Target, a bacterial TdeIII family type II restriction endonuclease: MNAEYRGLIANEFRNCVQGTIDRITRNEQTYRPFHTALLSEDVIFWSAFERSFSTSFGQRVIEELARLVALANGADDAAKQRETYIKIDEAVNNAIHNHIQELRDNVCQERDWDTTVQKISAIPNTGKTRTIRVISDLWWHKNGQDNFISLKTVKPNIDQTAVAKEDCLHLAFGVKNCNVYFGLPYNPFGEKRELYNFHPPMGIFDFRHDPVVLIGRDMWDTIGGVGCYDELLEIASQVGKETRESIRGLR

Starting binder, a nanobody: QLQLVESGGGLVQPGGSLRLSCEASGFEYPVDLMWWYRQAPGKQRELVAFIGFNSGIKYADSVKGRFTISRDNAKNTVYLQMNSLRPEDTAIYYCVTKETWTGRGEQYWGKGTPVTVSS

The site consists mostly of target strands, which present Asp76, Asp77, Arg82, Tyr85, Trp139, His141 and Asp146, with loop residues such as Gly74, Gly144 and Lys176 alongside. All three of the nanobody's binding loops, CDR1, CDR2 and CDR3, reach it. Numbering is sequential along each chain and follows no antibody scheme. Every structure and outcome here is a model prediction, so experiments might show something different.

## Asn54→Met with Arg104→Gln

Q: In the binder, CDR2's Asn54 lies against and hydrogen-bonds to target Asp77, while CDR3's Arg104 grazes target Lys176. Do Asn54→Met and Arg104→Gln together strengthen predicted binding?

A: No, predicted binding gets far weaker, and the starting design stays. No reliable binding geometry emerges. Methionine gives up a side-chain hydrogen bond and glutamine a positive charge, but neither mutation can be blamed alone.

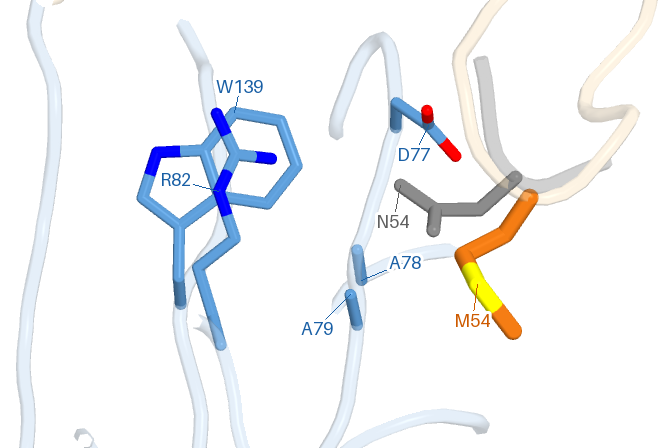
Asn54→Met is overlaid on the earlier pose, with the old side chain gray, the new one orange, and target Asp77, Ala78, Ala79, Arg82 and Trp139 blue. Dashes in these pictures mark polar contacts in a single prediction; the description keeps to bonds found in a majority of the models.

## Leu33→Phe

Q: Binder Leu33, in CDR1, rests against target His141. If we make Leu33→Phe, do we lose predicted affinity?

A: Yes, predicted affinity falls steeply, so leucine stays. The nanobody can no longer be placed with confidence. Both side chains are hydrophobic, which suggests that the larger, rigid ring fits poorly beside His141.

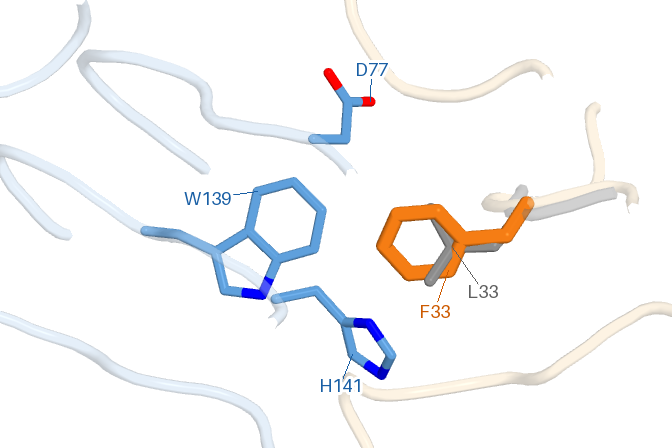
Leu33→Phe is overlaid on the earlier pose near target Asp77, Trp139 and His141.

## Thr102→Arg

Q: Thr102, in CDR3, only brushes target Thr84, Tyr85, Ile86 and Gly174. Does Thr102→Arg sacrifice modelled binding strength?

A: Yes, much of the modelled strength is sacrificed, and threonine remains. The arrangement of the complex becomes uncertain. Light contact need not mean spare room, and a long, charged arginine may be hard to accommodate here.

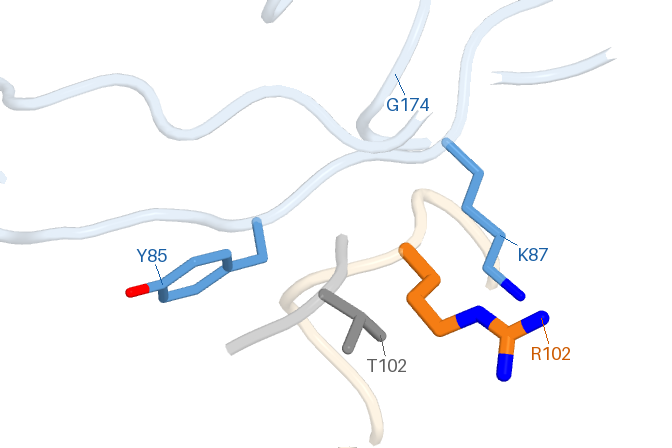
Thr102→Arg is shown with target Tyr85, Lys87 and Gly174.

## Phe50→Ile

Q: Phe50, in CDR2, leans on target Asp76. Is Phe50→Ile an upgrade?

A: No, it is predicted to be more of a sidegrade, and it is not carried forward. Isoleucine still meets Asp76. Binder Leu33 now touches Asp76 too, while binder Trp35 loses its contact with target His141. These shifts may offset each other, and an aromatic ring seems unnecessary here.

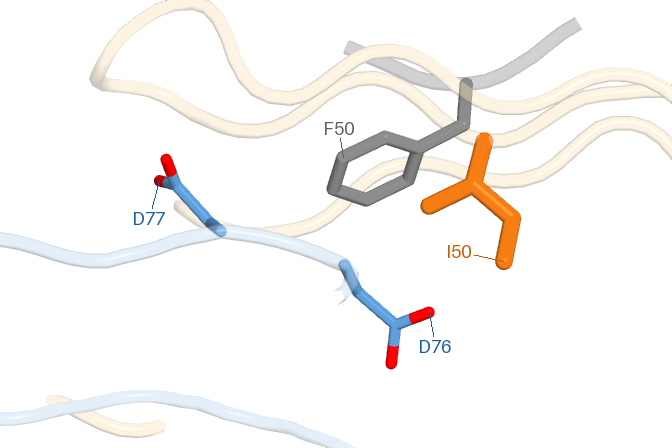
Phe50→Ile is shown with target Asp76 and Asp77.

## Phe53→Lys

Q: Phe53, in CDR2, hydrogen-bonds through its backbone to target Asp77. Does Phe53→Lys strengthen predicted binding?

A: No, binding is predicted to be far weaker, so phenylalanine stays. No dependable complex results, although a lysine near an aspartate looks attractive. The backbone bond does not explain this; perhaps the ring helps hold the loop in shape.

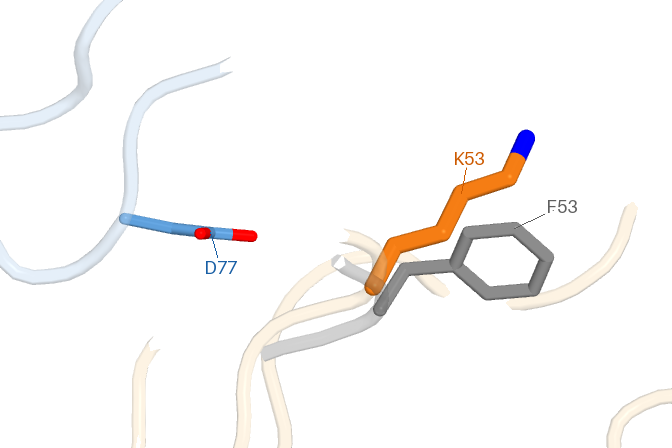
Phe53→Lys is shown with target Asp77.

## Lys98→Leu

Q: Lys98, in CDR3, hydrogen-bonds to target His141 and to the backbone of target Gly144. If we make Lys98→Leu, do we lose computed affinity?

A: Yes, computed affinity falls sharply, and lysine is kept. The nanobody's position is left in doubt. Leucine's side chain cannot form those bonds, and it may be too short or poorly shaped to compensate through packing.

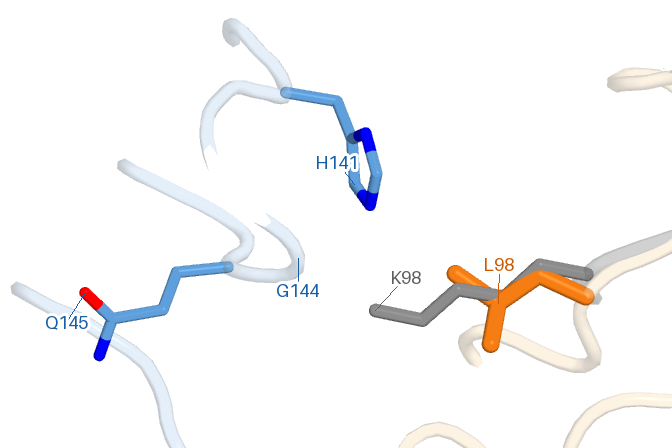
Lys98→Leu is overlaid on the earlier pose near target His141, Gly144 and Gln145.

## Gly103→Leu

Q: Gly103, in CDR3, shares a backbone-to-backbone hydrogen bond with target Lys176. Does Gly103→Leu sacrifice predicted binding strength?

A: Yes, predicted strength drops heavily, so glycine remains. There is no trustworthy placement to inspect. Glycine allows close approach and unusual backbone angles, and a leucine probably interferes with one or both.

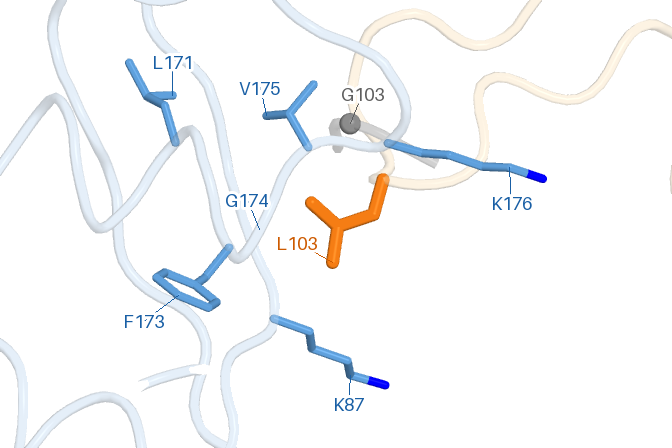
Gly103→Leu is overlaid on the earlier pose near target Lys87, Leu171 and Phe173 through Lys176.

## Leu33→Asp with Trp101→Asn

Q: CDR1's Leu33 touches target His141. CDR3's Trp101 lies against target Arg82 and pairs its backbone with that of target Tyr85. Is Leu33→Asp with Trp101→Asn an upgrade?

A: No, it is a large predicted downgrade, with no well-defined complex, and both mutations are dropped. Smaller polar side chains likely give up packing, and aspartate adds negative charge near an acidic stretch of the target. Their separate effects are unknown.

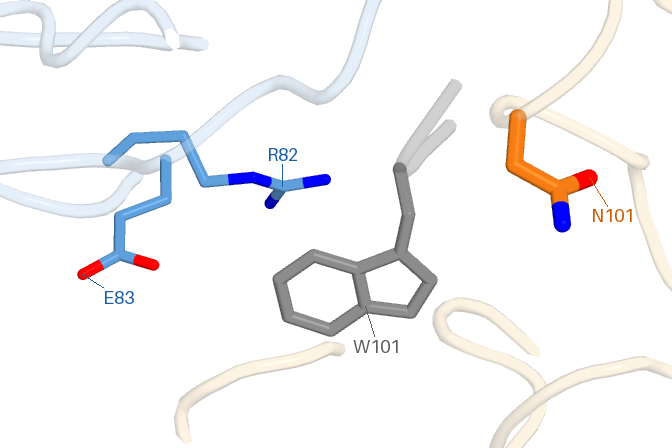
Trp101→Asn is overlaid on the earlier pose near target Arg82 and Glu83.

## Ser55→Lys

Q: Ser55, in CDR2, makes only glancing contact with target Arg67 and Asp77. Does the Ser55→Lys variant gain or lose predicted affinity compared with the best design so far?

A: It loses a great deal of predicted affinity, so the starting design still stands. How the variant would sit is unclear. Lysine might be repelled by Arg67, or its length might crowd the loop.

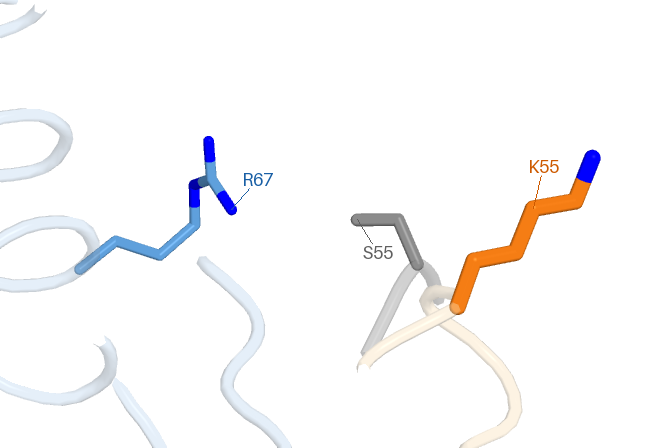
Ser55→Lys is shown with target Arg67.

## Tyr29→Phe

Q: Tyr29, in CDR1, sits against target Tyr85. Does Tyr29→Phe strengthen modelled binding?

A: Yes, it strengthens modelled binding, and this becomes the best design so far. Phe29 keeps the contact with Tyr85, so the contacts alone do not explain the gain. Possibly the ring does the useful work, while the hydroxyl costs energy to remove from water.

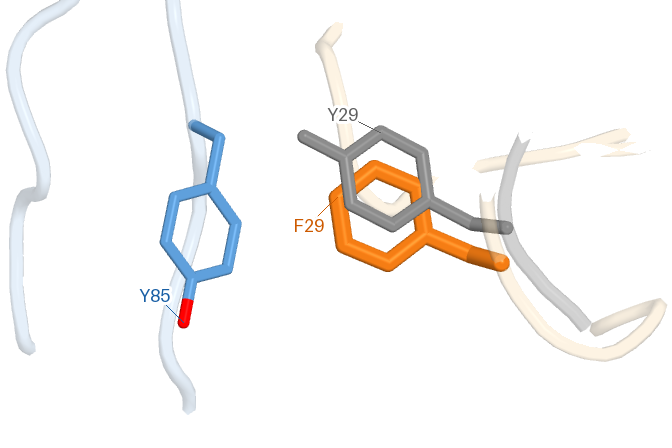
Tyr29→Phe is shown with target Tyr85.

## Phe53→Tyr with Ser55→Gly

Q: In the best design so far, CDR2's Phe53 and Ser55 both hydrogen-bond through their backbones to target Asp77. If we make Phe53→Tyr and Ser55→Gly, do we lose predicted affinity?

A: No, we gain predicted affinity, and both mutations are carried forward. Tyr53 keeps its backbone bond, whereas Gly55 only skims Asp77. No new contact accounts for the gain. Tyrosine preserves the ring and glycine may ease the loop's turn, but the credit cannot be divided.

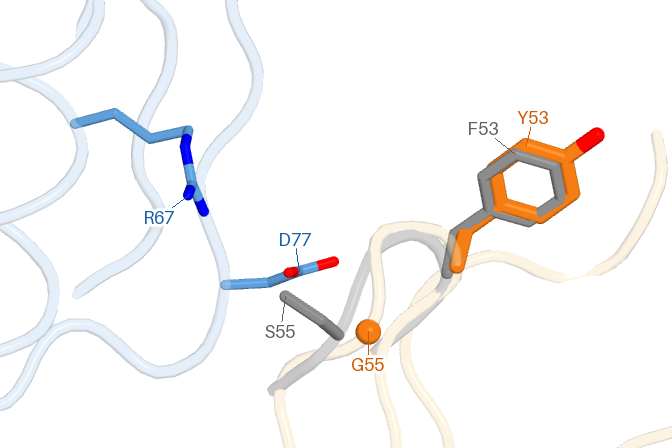
Phe53→Tyr and Ser55→Gly are shown with target Arg67 and Asp77.

## Lys58→Tyr

Q: Lys58, in CDR2, forms a salt bridge with target Asp76 and a hydrogen bond to the backbone of target Gly74. Does Lys58→Tyr sacrifice computed binding strength?

A: Yes, computed strength falls far below that of the best design so far, and lysine stays. No convincing docked arrangement remains. A neutral tyrosine cannot replace the charge pairing with Asp76, which is a likely cause.

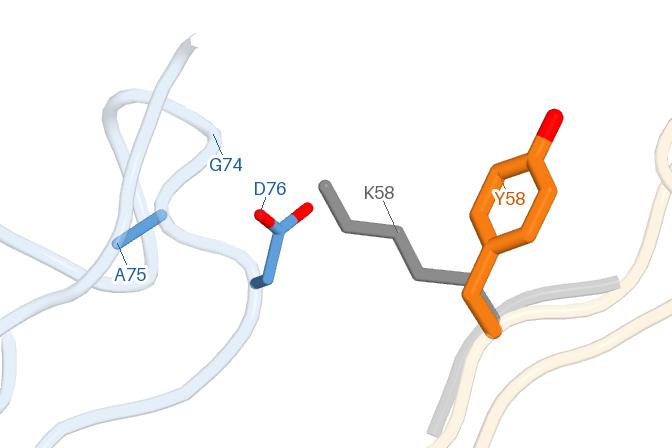
Lys58→Tyr is overlaid on the earlier pose near target Gly74, Ala75 and Asp76.

## Asn54→Tyr

Q: Asn54, in CDR2, hydrogen-bonds to target Asp77 through both backbone and side chain, and now lies along target Asp77, Ala78 and Ala79. Is Asn54→Tyr an upgrade?

A: Yes, it is a predicted upgrade and joins the best design so far. Tyr54 keeps the backbone bond and the packing against Asp77 and Ala79, and extends to target Arg82 and Trp139. The ring's broader reach probably outweighs losing the side-chain bond and the Ala78 contact. That lost bond alone is therefore unlikely to explain the earlier result with methionine.

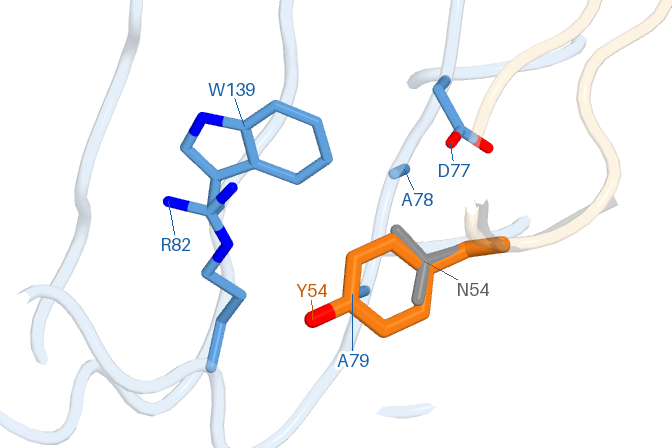
Asn54→Tyr is shown with target Asp77, Ala78, Ala79, Arg82 and Trp139.

## Thr100→Lys

Q: Thr100, in CDR3, hydrogen-bonds to target Arg82 through backbone and side chain, and nestles against target Trp139 and Asp146. Does the Thr100→Lys variant gain or lose predicted affinity compared with the best design so far?

A: It loses predicted affinity by a wide margin, so threonine stays. The binding geometry becomes unreliable. Although lysine could in principle pair with Asp146, it probably overfills the space and brings positive charge too near Arg82.

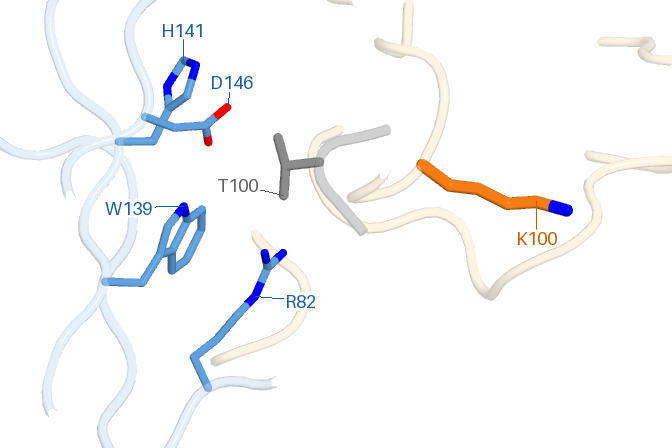
Thr100→Lys is overlaid on the earlier pose near target Arg82, Trp139, His141 and Asp146.

## Lys98→Tyr

Q: CDR3's Lys98 still hydrogen-bonds to target His141 and the backbone of target Gly144. Does Lys98→Tyr strengthen predicted binding?

A: No, predicted binding stays about the same, and lysine is retained. Tyr98 loses those bonds but rests against His141. Its ring may supply compensating contact that leucine cannot.

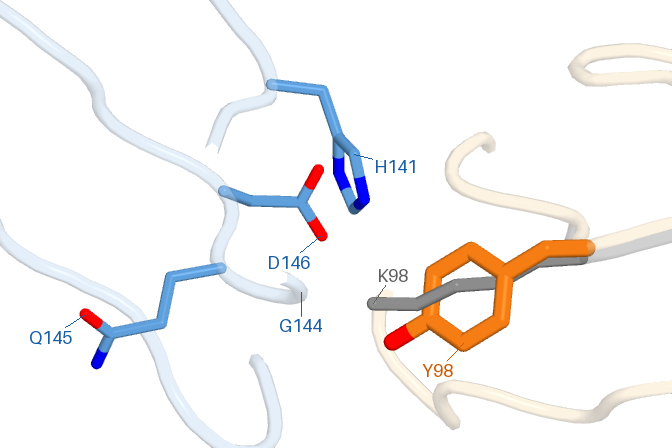
Lys98→Tyr is shown with target His141, Gly144, Gln145 and Asp146.

## What the predictions favor

The best design overall carries Tyr29→Phe, Phe53→Tyr, Asn54→Tyr and Ser55→Gly. It ranks far above the start, and its interface is predicted with confidence.

Its sequence is: QLQLVESGGGLVQPGGSLRLSCEASGFEFPVDLMWWYRQAPGKQRELVAFIGYYGGIKYADSVKGRFTISRDNAKNTVYLQMNSLRPEDTAIYYCVTKETWTGRGEQYWGKGTPVTVSS

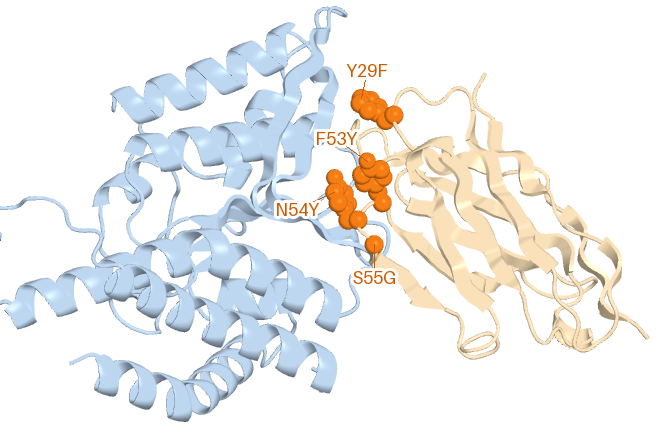
The whole final complex is shown with the target pale blue, the binder pale orange, and the side chains that differ from the start as orange spheres.

Around target Asp76 and Asp77, the predictions favor a CDR2 that offers backbone hydrogen bonds from positions 53, 54 and 56 and a salt bridge from Lys58. They favor tyrosine at 54, reaching target Arg82 and Trp139, and an aromatic residue at 53 paired with glycine at 55. Position 50 accepts phenylalanine or isoleucine.

In CDR1, they favor phenylalanine at 29 against target Tyr85 and a moderately sized hydrophobic residue, leucine, at 33 against target His141. Binder Asp32 keeps a salt bridge with target Arg82, though no variant tests it.

In CDR3, they favor lysine or tyrosine over leucine at 98, compact threonines at 100 and 102, and glycine at 103. Trp101 supplies packing and backbone pairing, but is never varied alone.

The predictions argue against adding long, positive side chains at binder positions 53, 55, 100 or 102, even with target aspartates nearby. They also disfavor extra bulk at 33 or 103, trading the charge at 58 for a ring, and making 33 and 101 small and polar together.